Mutating a helical minibinder against ferredoxin

The target is a protein annotated as a ferredoxin, and the sequence used here may be one domain of it. Its site is a methionine-rich helical surface with a short glycine-containing loop and several polar and charged side chains.

Target sequence: MEQPATTTAMSKEMQDCVEACMSCHALCEETMSSCLQMGGQAQMQIMRALMDCSEMTRLCADMMMRRSPMAAEMCALCARACEMCAEACMAMPDDPQMKRCAEACRRCAATCRAMAGATM

Starting sequence of the 76-residue minibinder: GYSDEEVEEIVEESEEILEEQVEIGRRKGAGHRFRVLVQMLRKFIKELKESKDPEEREELVEAIDEAILMIRAVLR

This is the structural model for those sequences.
Amino acid sequence: MEQPATTTAMSKEMQDCVEACMSCHALCEETMSSCLQMGGQAQMQIMRALMDCSEMTRLCADMMMRRSPMAAEMCALCARACEMCAEACMAMPDDPQMKRCAEACRRCAATCRAMAGATM
Amino acid sequence: GYSDEEVEEIVEESEEILEEQVEIGRRKGAGHRFRVLVQMLRKFIKELKESKDPEEREELVEAIDEAILMIRAVLR
């Protein structure tokens, strides 16, 4: 729990969401190289989903940390990006890196949806 | 579908764009995303050059166009 001396302390729920977003961001970046192992044209769809999710999760974490009044709306959009990314990663369900990324995206989406429905 | 002649033209144009974007990326110190996208574009161009299947040709041209757009977005 953050110290309340300077601003309203970040709730445990928000702290968990920020951590999930930062972890998901890192895994999305790490997973982009796995797209090179794919055959066919589907890899562009997966690459786009990874890039979107990577950028959304980073921005979402930043906005929560600075208490942006738009953070709840950003969390809602970020959750959707993470859900799409998790689905895209499961195109290669046997790849350990893709599986790890999908799991992180699902966790991030869940925490983001909780934040989107909560008073921030 | 794309004819053999249209494929040759698209491959040539795409290779010119790729070379251009690689030079820009080198000058800007482009990172991991750029390198992955460049490798994808090279792969798609090679596959298109070798393809005789009309449906595959259409899919590869679309993938090439998308990869070029993403590379440009990363480099802006």

Every structure and binding outcome here is computed, and none is measured.

The binder meets the site with its second and third helices. Each candidate is compared with the parent sequence, the best design so far, and its mutations carry forward only if it improves on that design.

The first candidate is K43->A, in helix 2, where the lysine hydrogen-bonds to the backbone of target M38. The model predicts unaltered binding. Alanine makes no steady contact, while binder E62 gains a hydrogen bond to target Q41. The lysine's bond appears dispensable or easily offset.

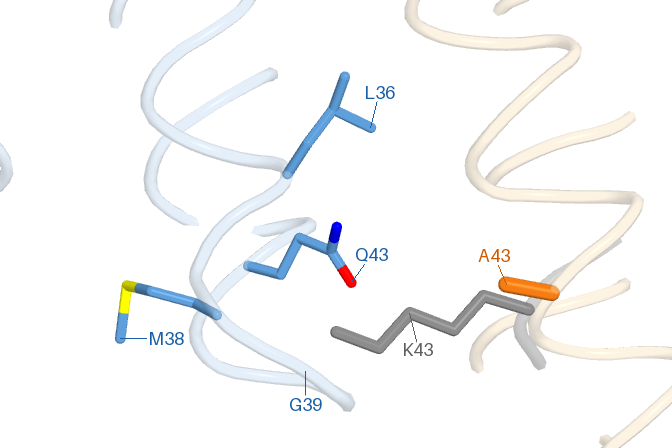
Binder K43->A, with the old side chain in gray, the new one in orange, and target L36, M38, G39 and Q43 in blue. Dashes in these pictures mark polar contacts in a single prediction; the description keeps to bonds found in a majority of the models.

V36->L enlarges a helix 2 valine that lies against target M32, L36 and M47. With leucine present, the binder's grip is expected to hold steady. Leucine keeps these partners and adds target S33, but binder H32 loses its bond to the backbone of target E29 and binder E59 leaves target Q41. The changes may cancel.

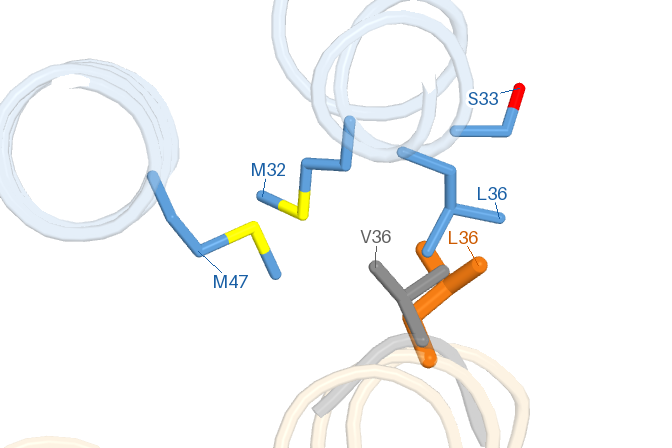
Binder V36->L with target M32, S33, L36 and M47.

Q39->M replaces a helix 2 glutamine resting on target L36. The modelled interface becomes neither stronger nor weaker. Methionine rests on the same leucine, which suggests that this contact does not need the amide.

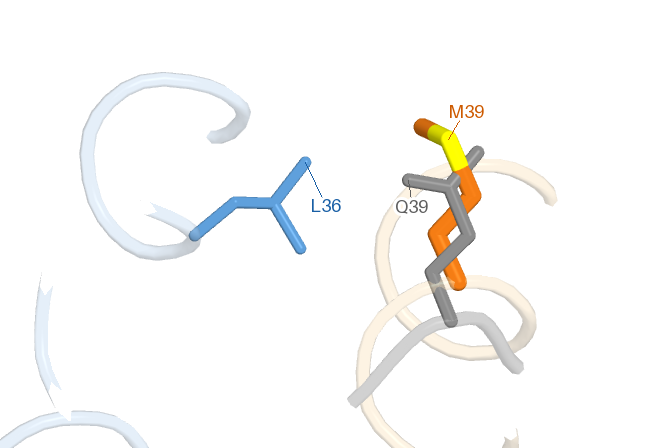
Binder Q39->M beside target L36.

M40->H changes a helix 2 methionine nestled among target C35, Q43 and M47. This candidate is a weaker predicted binder than the parent sequence. Histidine touches target L36, Q43, M44 and M47 and hydrogen-bonds to that glutamine, but loses target C35. A rigid, polar ring probably suits this largely nonpolar patch less well than a flexible methionine does.

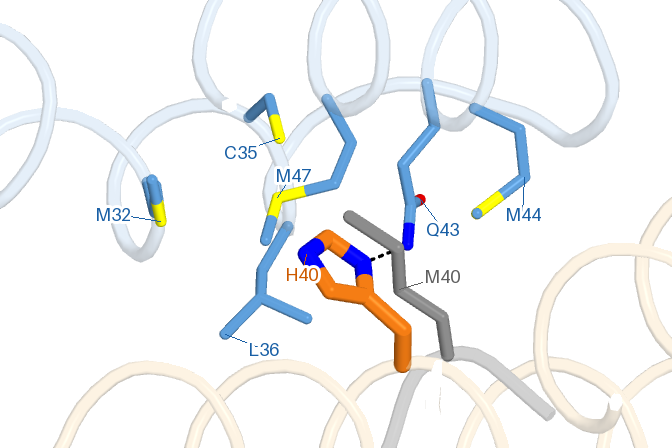
Binder M40->H among target M32, C35, L36, Q43, M44 and M47.

R33->H replaces a helix 2 arginine that forms salt bridges with target E29 and E55, hydrogen-bonds to target S54 and lies along target M32 and M51. The variant is predicted to perform on par with the parent sequence. Histidine hydrogen-bonds to target E29 and still contacts target M32, M51 and E55. Packing combined with a polar bond seems able to stand in for the salt bridges.

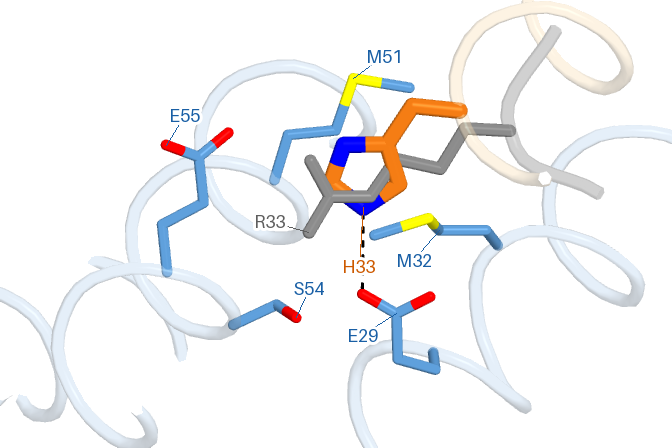
Binder R33->H with target E29, M32, M51, S54 and E55.

L37->M alters a helix 2 leucine in contact with target M47. Computed binding is essentially unchanged. Methionine reaches both M44 and M47 of the target, while binder R33 loses target M51. A nonpolar side chain of similar size apparently does the same job.

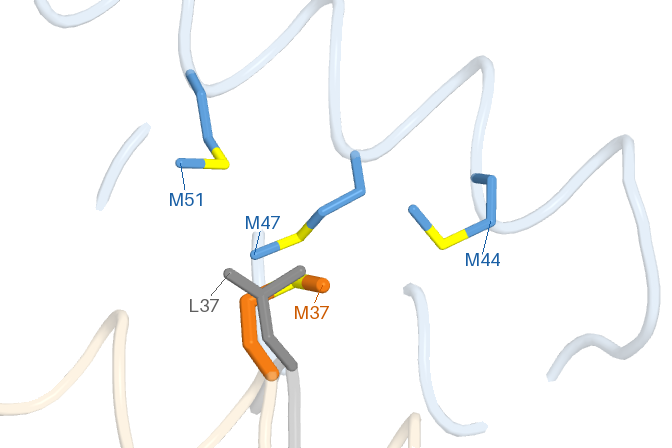
Binder L37->M with target M44, M47 and M51.

One candidate combines V36->F, L37->Q and A67->L. The valine touches target M32, L36 and M47, the leucine target M47, and the helix 3 alanine target M44. With these mutations, the binder's hold is predicted to loosen sharply. No reliable bound arrangement emerges, so there are no contacts to interpret. Crowding by the ring or a polar amide against methionine could contribute, but no single mutation can be blamed.

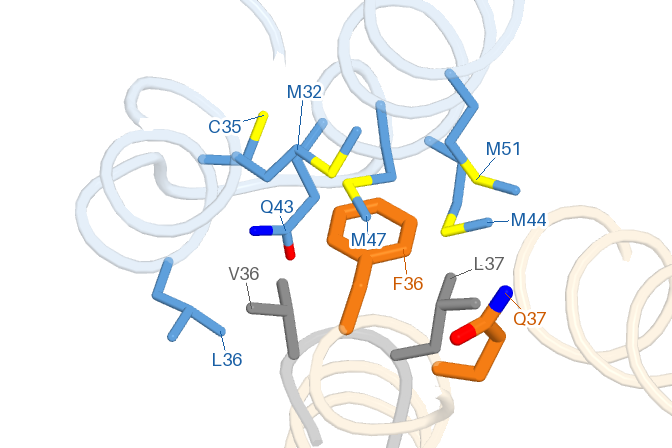
Binder V36->F and L37->Q laid onto the parent's pose, with target M32, C35, L36, Q43, M44, M47 and M51.

L60->F changes a helix 3 leucine that leans on target Q41. The predicted interface is about as strong as before. Phenylalanine finds no steady partner, so the leucine's contact probably contributes little.

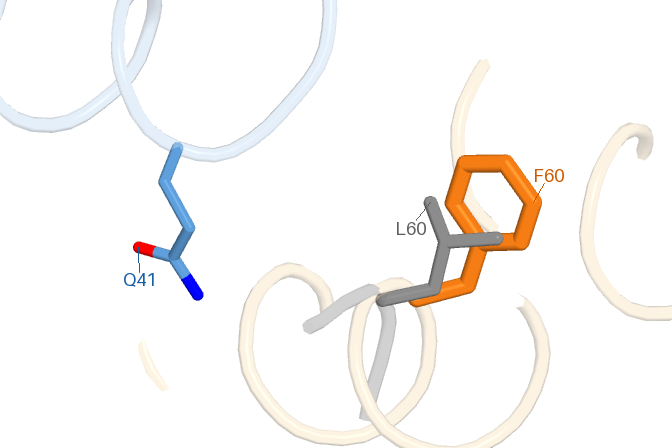
Binder L60->F near target Q41.

L37->K, E56->I and A63->G come together. The leucine contacts target M47, while on helix 3 the glutamate has no steady partner and the alanine only grazes target Q41 and M44. This candidate is a far weaker predicted binder than the parent sequence, and the model cannot place it with confidence. A charge beside methionine or a helix loosened by glycine are plausible causes, though neither is tested alone.

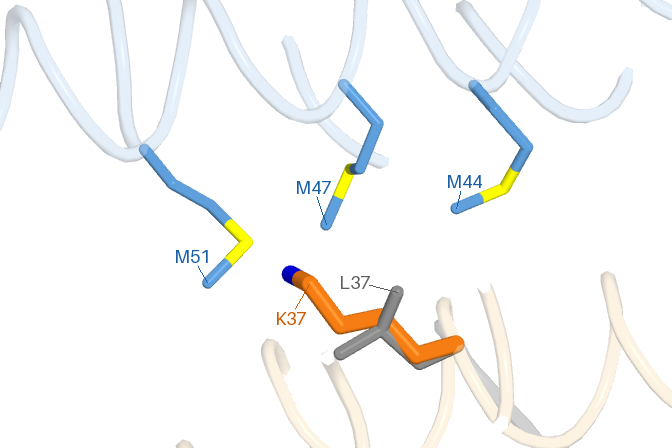
Binder L37->K laid onto the parent's pose, with target M44, M47 and M51.

Q39->L returns to the glutamine on target L36. In the model, the variant performs level with the parent sequence. Leucine keeps that contact, as methionine does, so extra nonpolar character seems to buy little here.

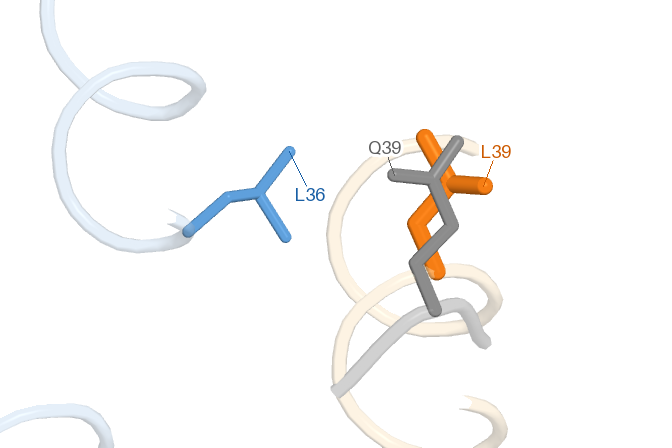
Binder Q39->L beside target L36.

E56->D shortens the glutamate that has no steady target contact. The calculation returns unaltered binding. Aspartate also finds no lasting partner, as might be expected for a change that preserves charge outside the contact surface.

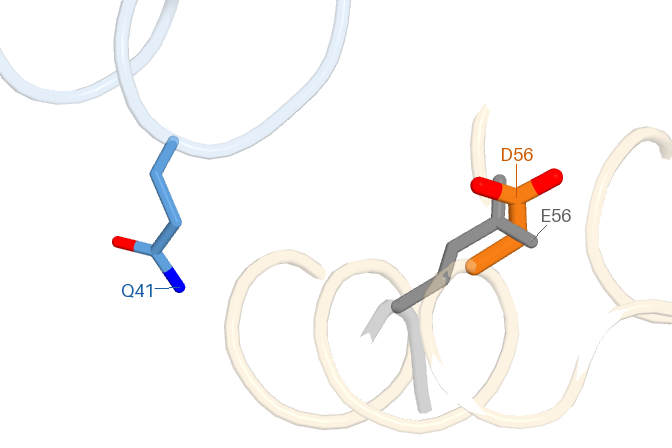
Binder E56->D with target Q41.

A63->S adds a hydroxyl to the alanine that grazes target Q41 and M44. The binder's hold is expected to stay as it is. Serine brushes the same residues just as lightly, probably being too short to do more.

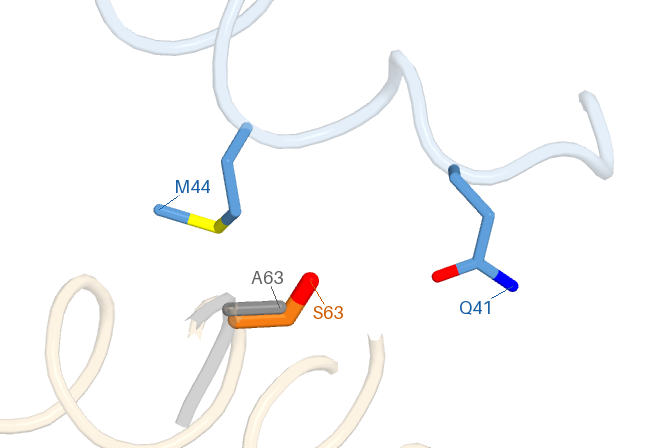
Binder A63->S with target Q41 and M44.

R33->Y, K43->L and E59->Y replace the arginine bridging target E29 and E55, the lysine bonded to the backbone of target M38, and a helix 3 glutamate against target Q41. The predicted interface becomes much weaker, with no dependable pose. Earlier candidates tolerate losing the arginine or the lysine, so the cause may lie in the particular replacements, in losing the glutamate, or in the combination.

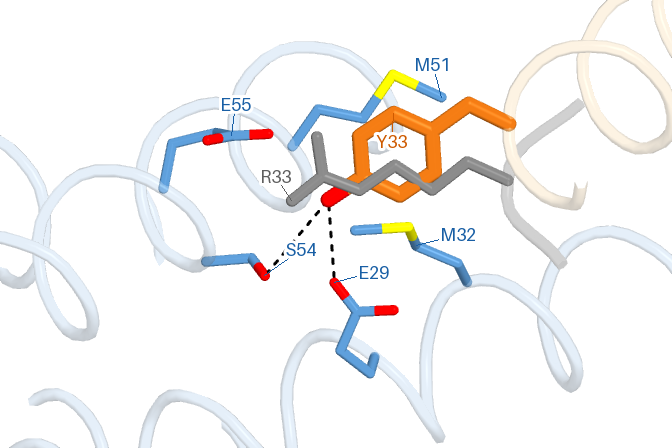
Binder R33->Y with target E29, M32, M51, S54 and E55.

A67->L, now alone, enlarges the alanine facing target M44. This candidate is a stronger predicted binder and becomes the parent sequence. Leucine stays on target M44, binder A63 now settles against it too, and binder K43 gains a hydrogen bond to the backbone of target L36. In this background, leucine probably fills spare room around the methionine. The result also suggests that the earlier triple containing it suffers from its other mutations or from their combination.

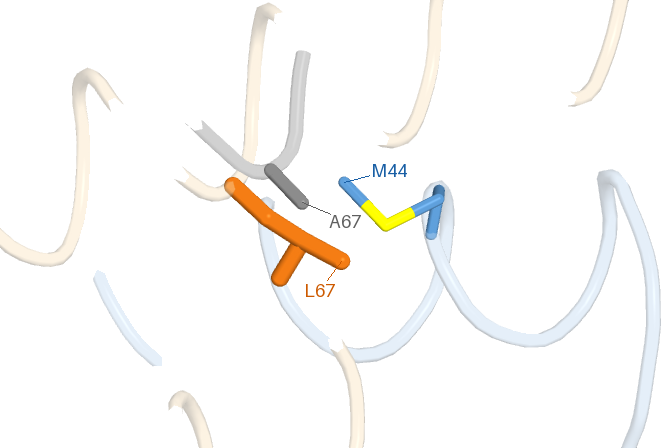
Binder A67->L beside target M44.

The next candidate carries V36->I, L67->A and M70->F. In the current parent sequence, the valine touches target M32, S33 and L36, the leucine target M44, and the helix 3 methionine target M44, R48 and M51. The variant is predicted to outperform the parent sequence and replaces it, returning position 67 to alanine.

Isoleucine meets target M32, S33 and M47, alanine keeps target M44, and phenylalanine lies against target M44 and R48. Binder M40 regains target C35, and binder A63 shifts from target M44 to G40. Aromatic rings often pair well with methionine and arginine, which may help here, but the gain belongs to the mutations as a set.

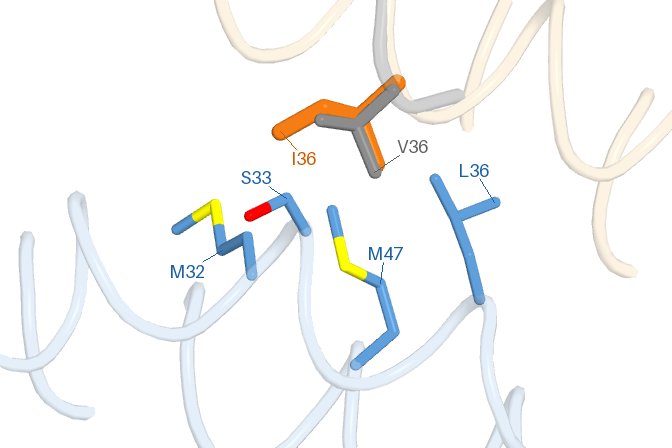
Binder V36->I with target M32, S33, L36 and M47.

L37->V shortens the leucine on target M47. The model predicts impaired binding, so leucine stays. Valine scarcely reaches that methionine. Given the earlier tolerance of L37->M, this position seems to need length as well as nonpolar character.

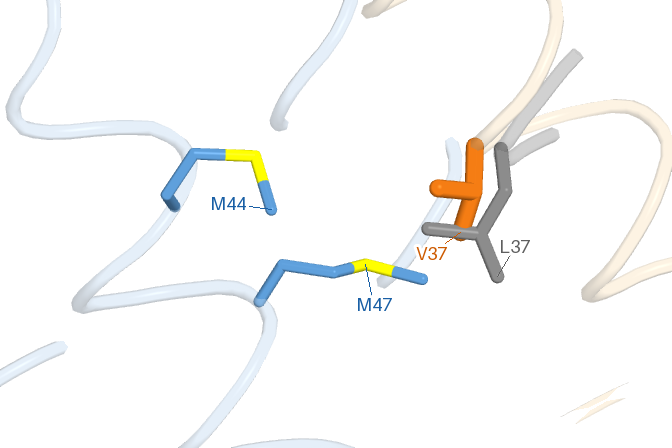
Binder L37->V with target M44 and M47.

A67->L again replaces the alanine on target M44, this time alongside binder I36 and F70. With leucine present, the hold is predicted to loosen, and alanine stays. Leucine still touches target M44, but binder M40 loses target C35 and binder A63 loses target G40. With binder F70 one helical turn away on the same methionine, the bulk that helped before may now push the surfaces apart.

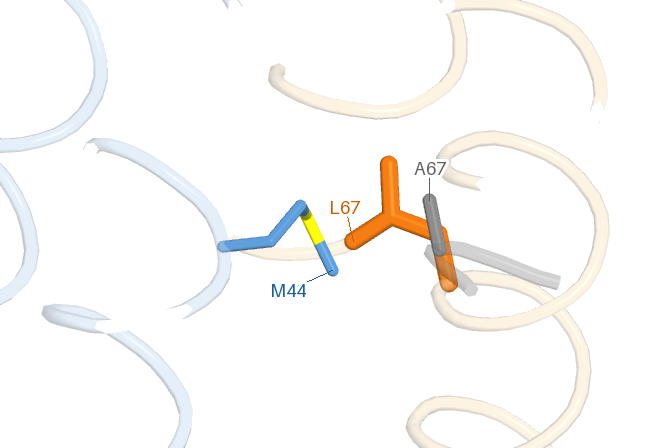
Binder A67->L with target M44.

F44->V shrinks a helix 2 phenylalanine lying against target Q43 and M44. The modelled interface becomes stronger, and the mutation is kept. Valine sits against target G40 in the loop. Binder M40 gains contact with target M44 and a backbone hydrogen bond with target Q43. Binder K43 now touches target G39 and gives up its bond to target M38, while binder A63 leaves target G40. The smaller side chain plausibly lets helix 2 settle closer to the loop.

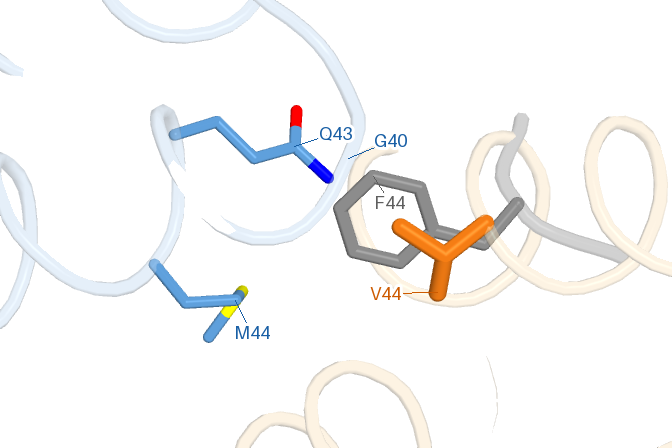
Binder F44->V with target G40, Q43 and M44.

This candidate is the best overall. It differs from the start by V36->I, F44->V and M70->F, is predicted to bind far better, and has a confidently modelled interface.

Final sequence: GYSDEEVEEIVEESEEILEEQVEIGRRKGAGHRFRILVQMLRKVIKELKESKDPEEREELVEAIDEAILFIRAVLR

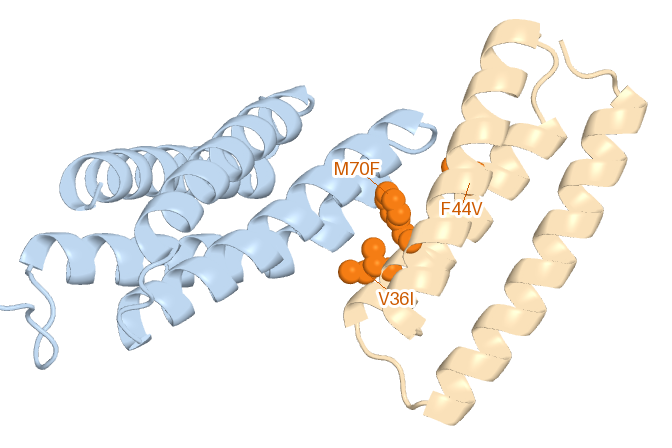
The final complex, with the target in pale blue, the binder in pale orange, and the side chains changed from the start as orange spheres.

Against this target, the predictions favor a closely fitted nonpolar center over target M32, M44 and M47. On binder helix 2, that means an aliphatic residue such as isoleucine at 36, the reach of leucine or methionine at 37, flexible methionine at 40, and compact valine at 44 beside the loop. On helix 3, they favor phenylalanine at 70 with alanine at 67, a pairing seen only together with binder I36.

Polar contacts surround this center in the final model. Binder R33 pairs with target E29 and E55, though histidine serves about as well in the starting design. Binder E66 pairs with target R48, and binder H32, E47 and E62 hydrogen-bond to target E29, the G40 backbone and Q41 respectively, although no mutation tests these. Binder positions 39, 43, 56, 60 and 63 accept the single changes tried without benefit.

The predictions disfavor histidine at binder position 40, a shortened side chain at 37, and leucine at 67 once I36 and F70 are present. Polar or charged residues at 37 are also suspect, though they appear only in combinations. The size that suits a position seems to depend on what its neighbors already fill.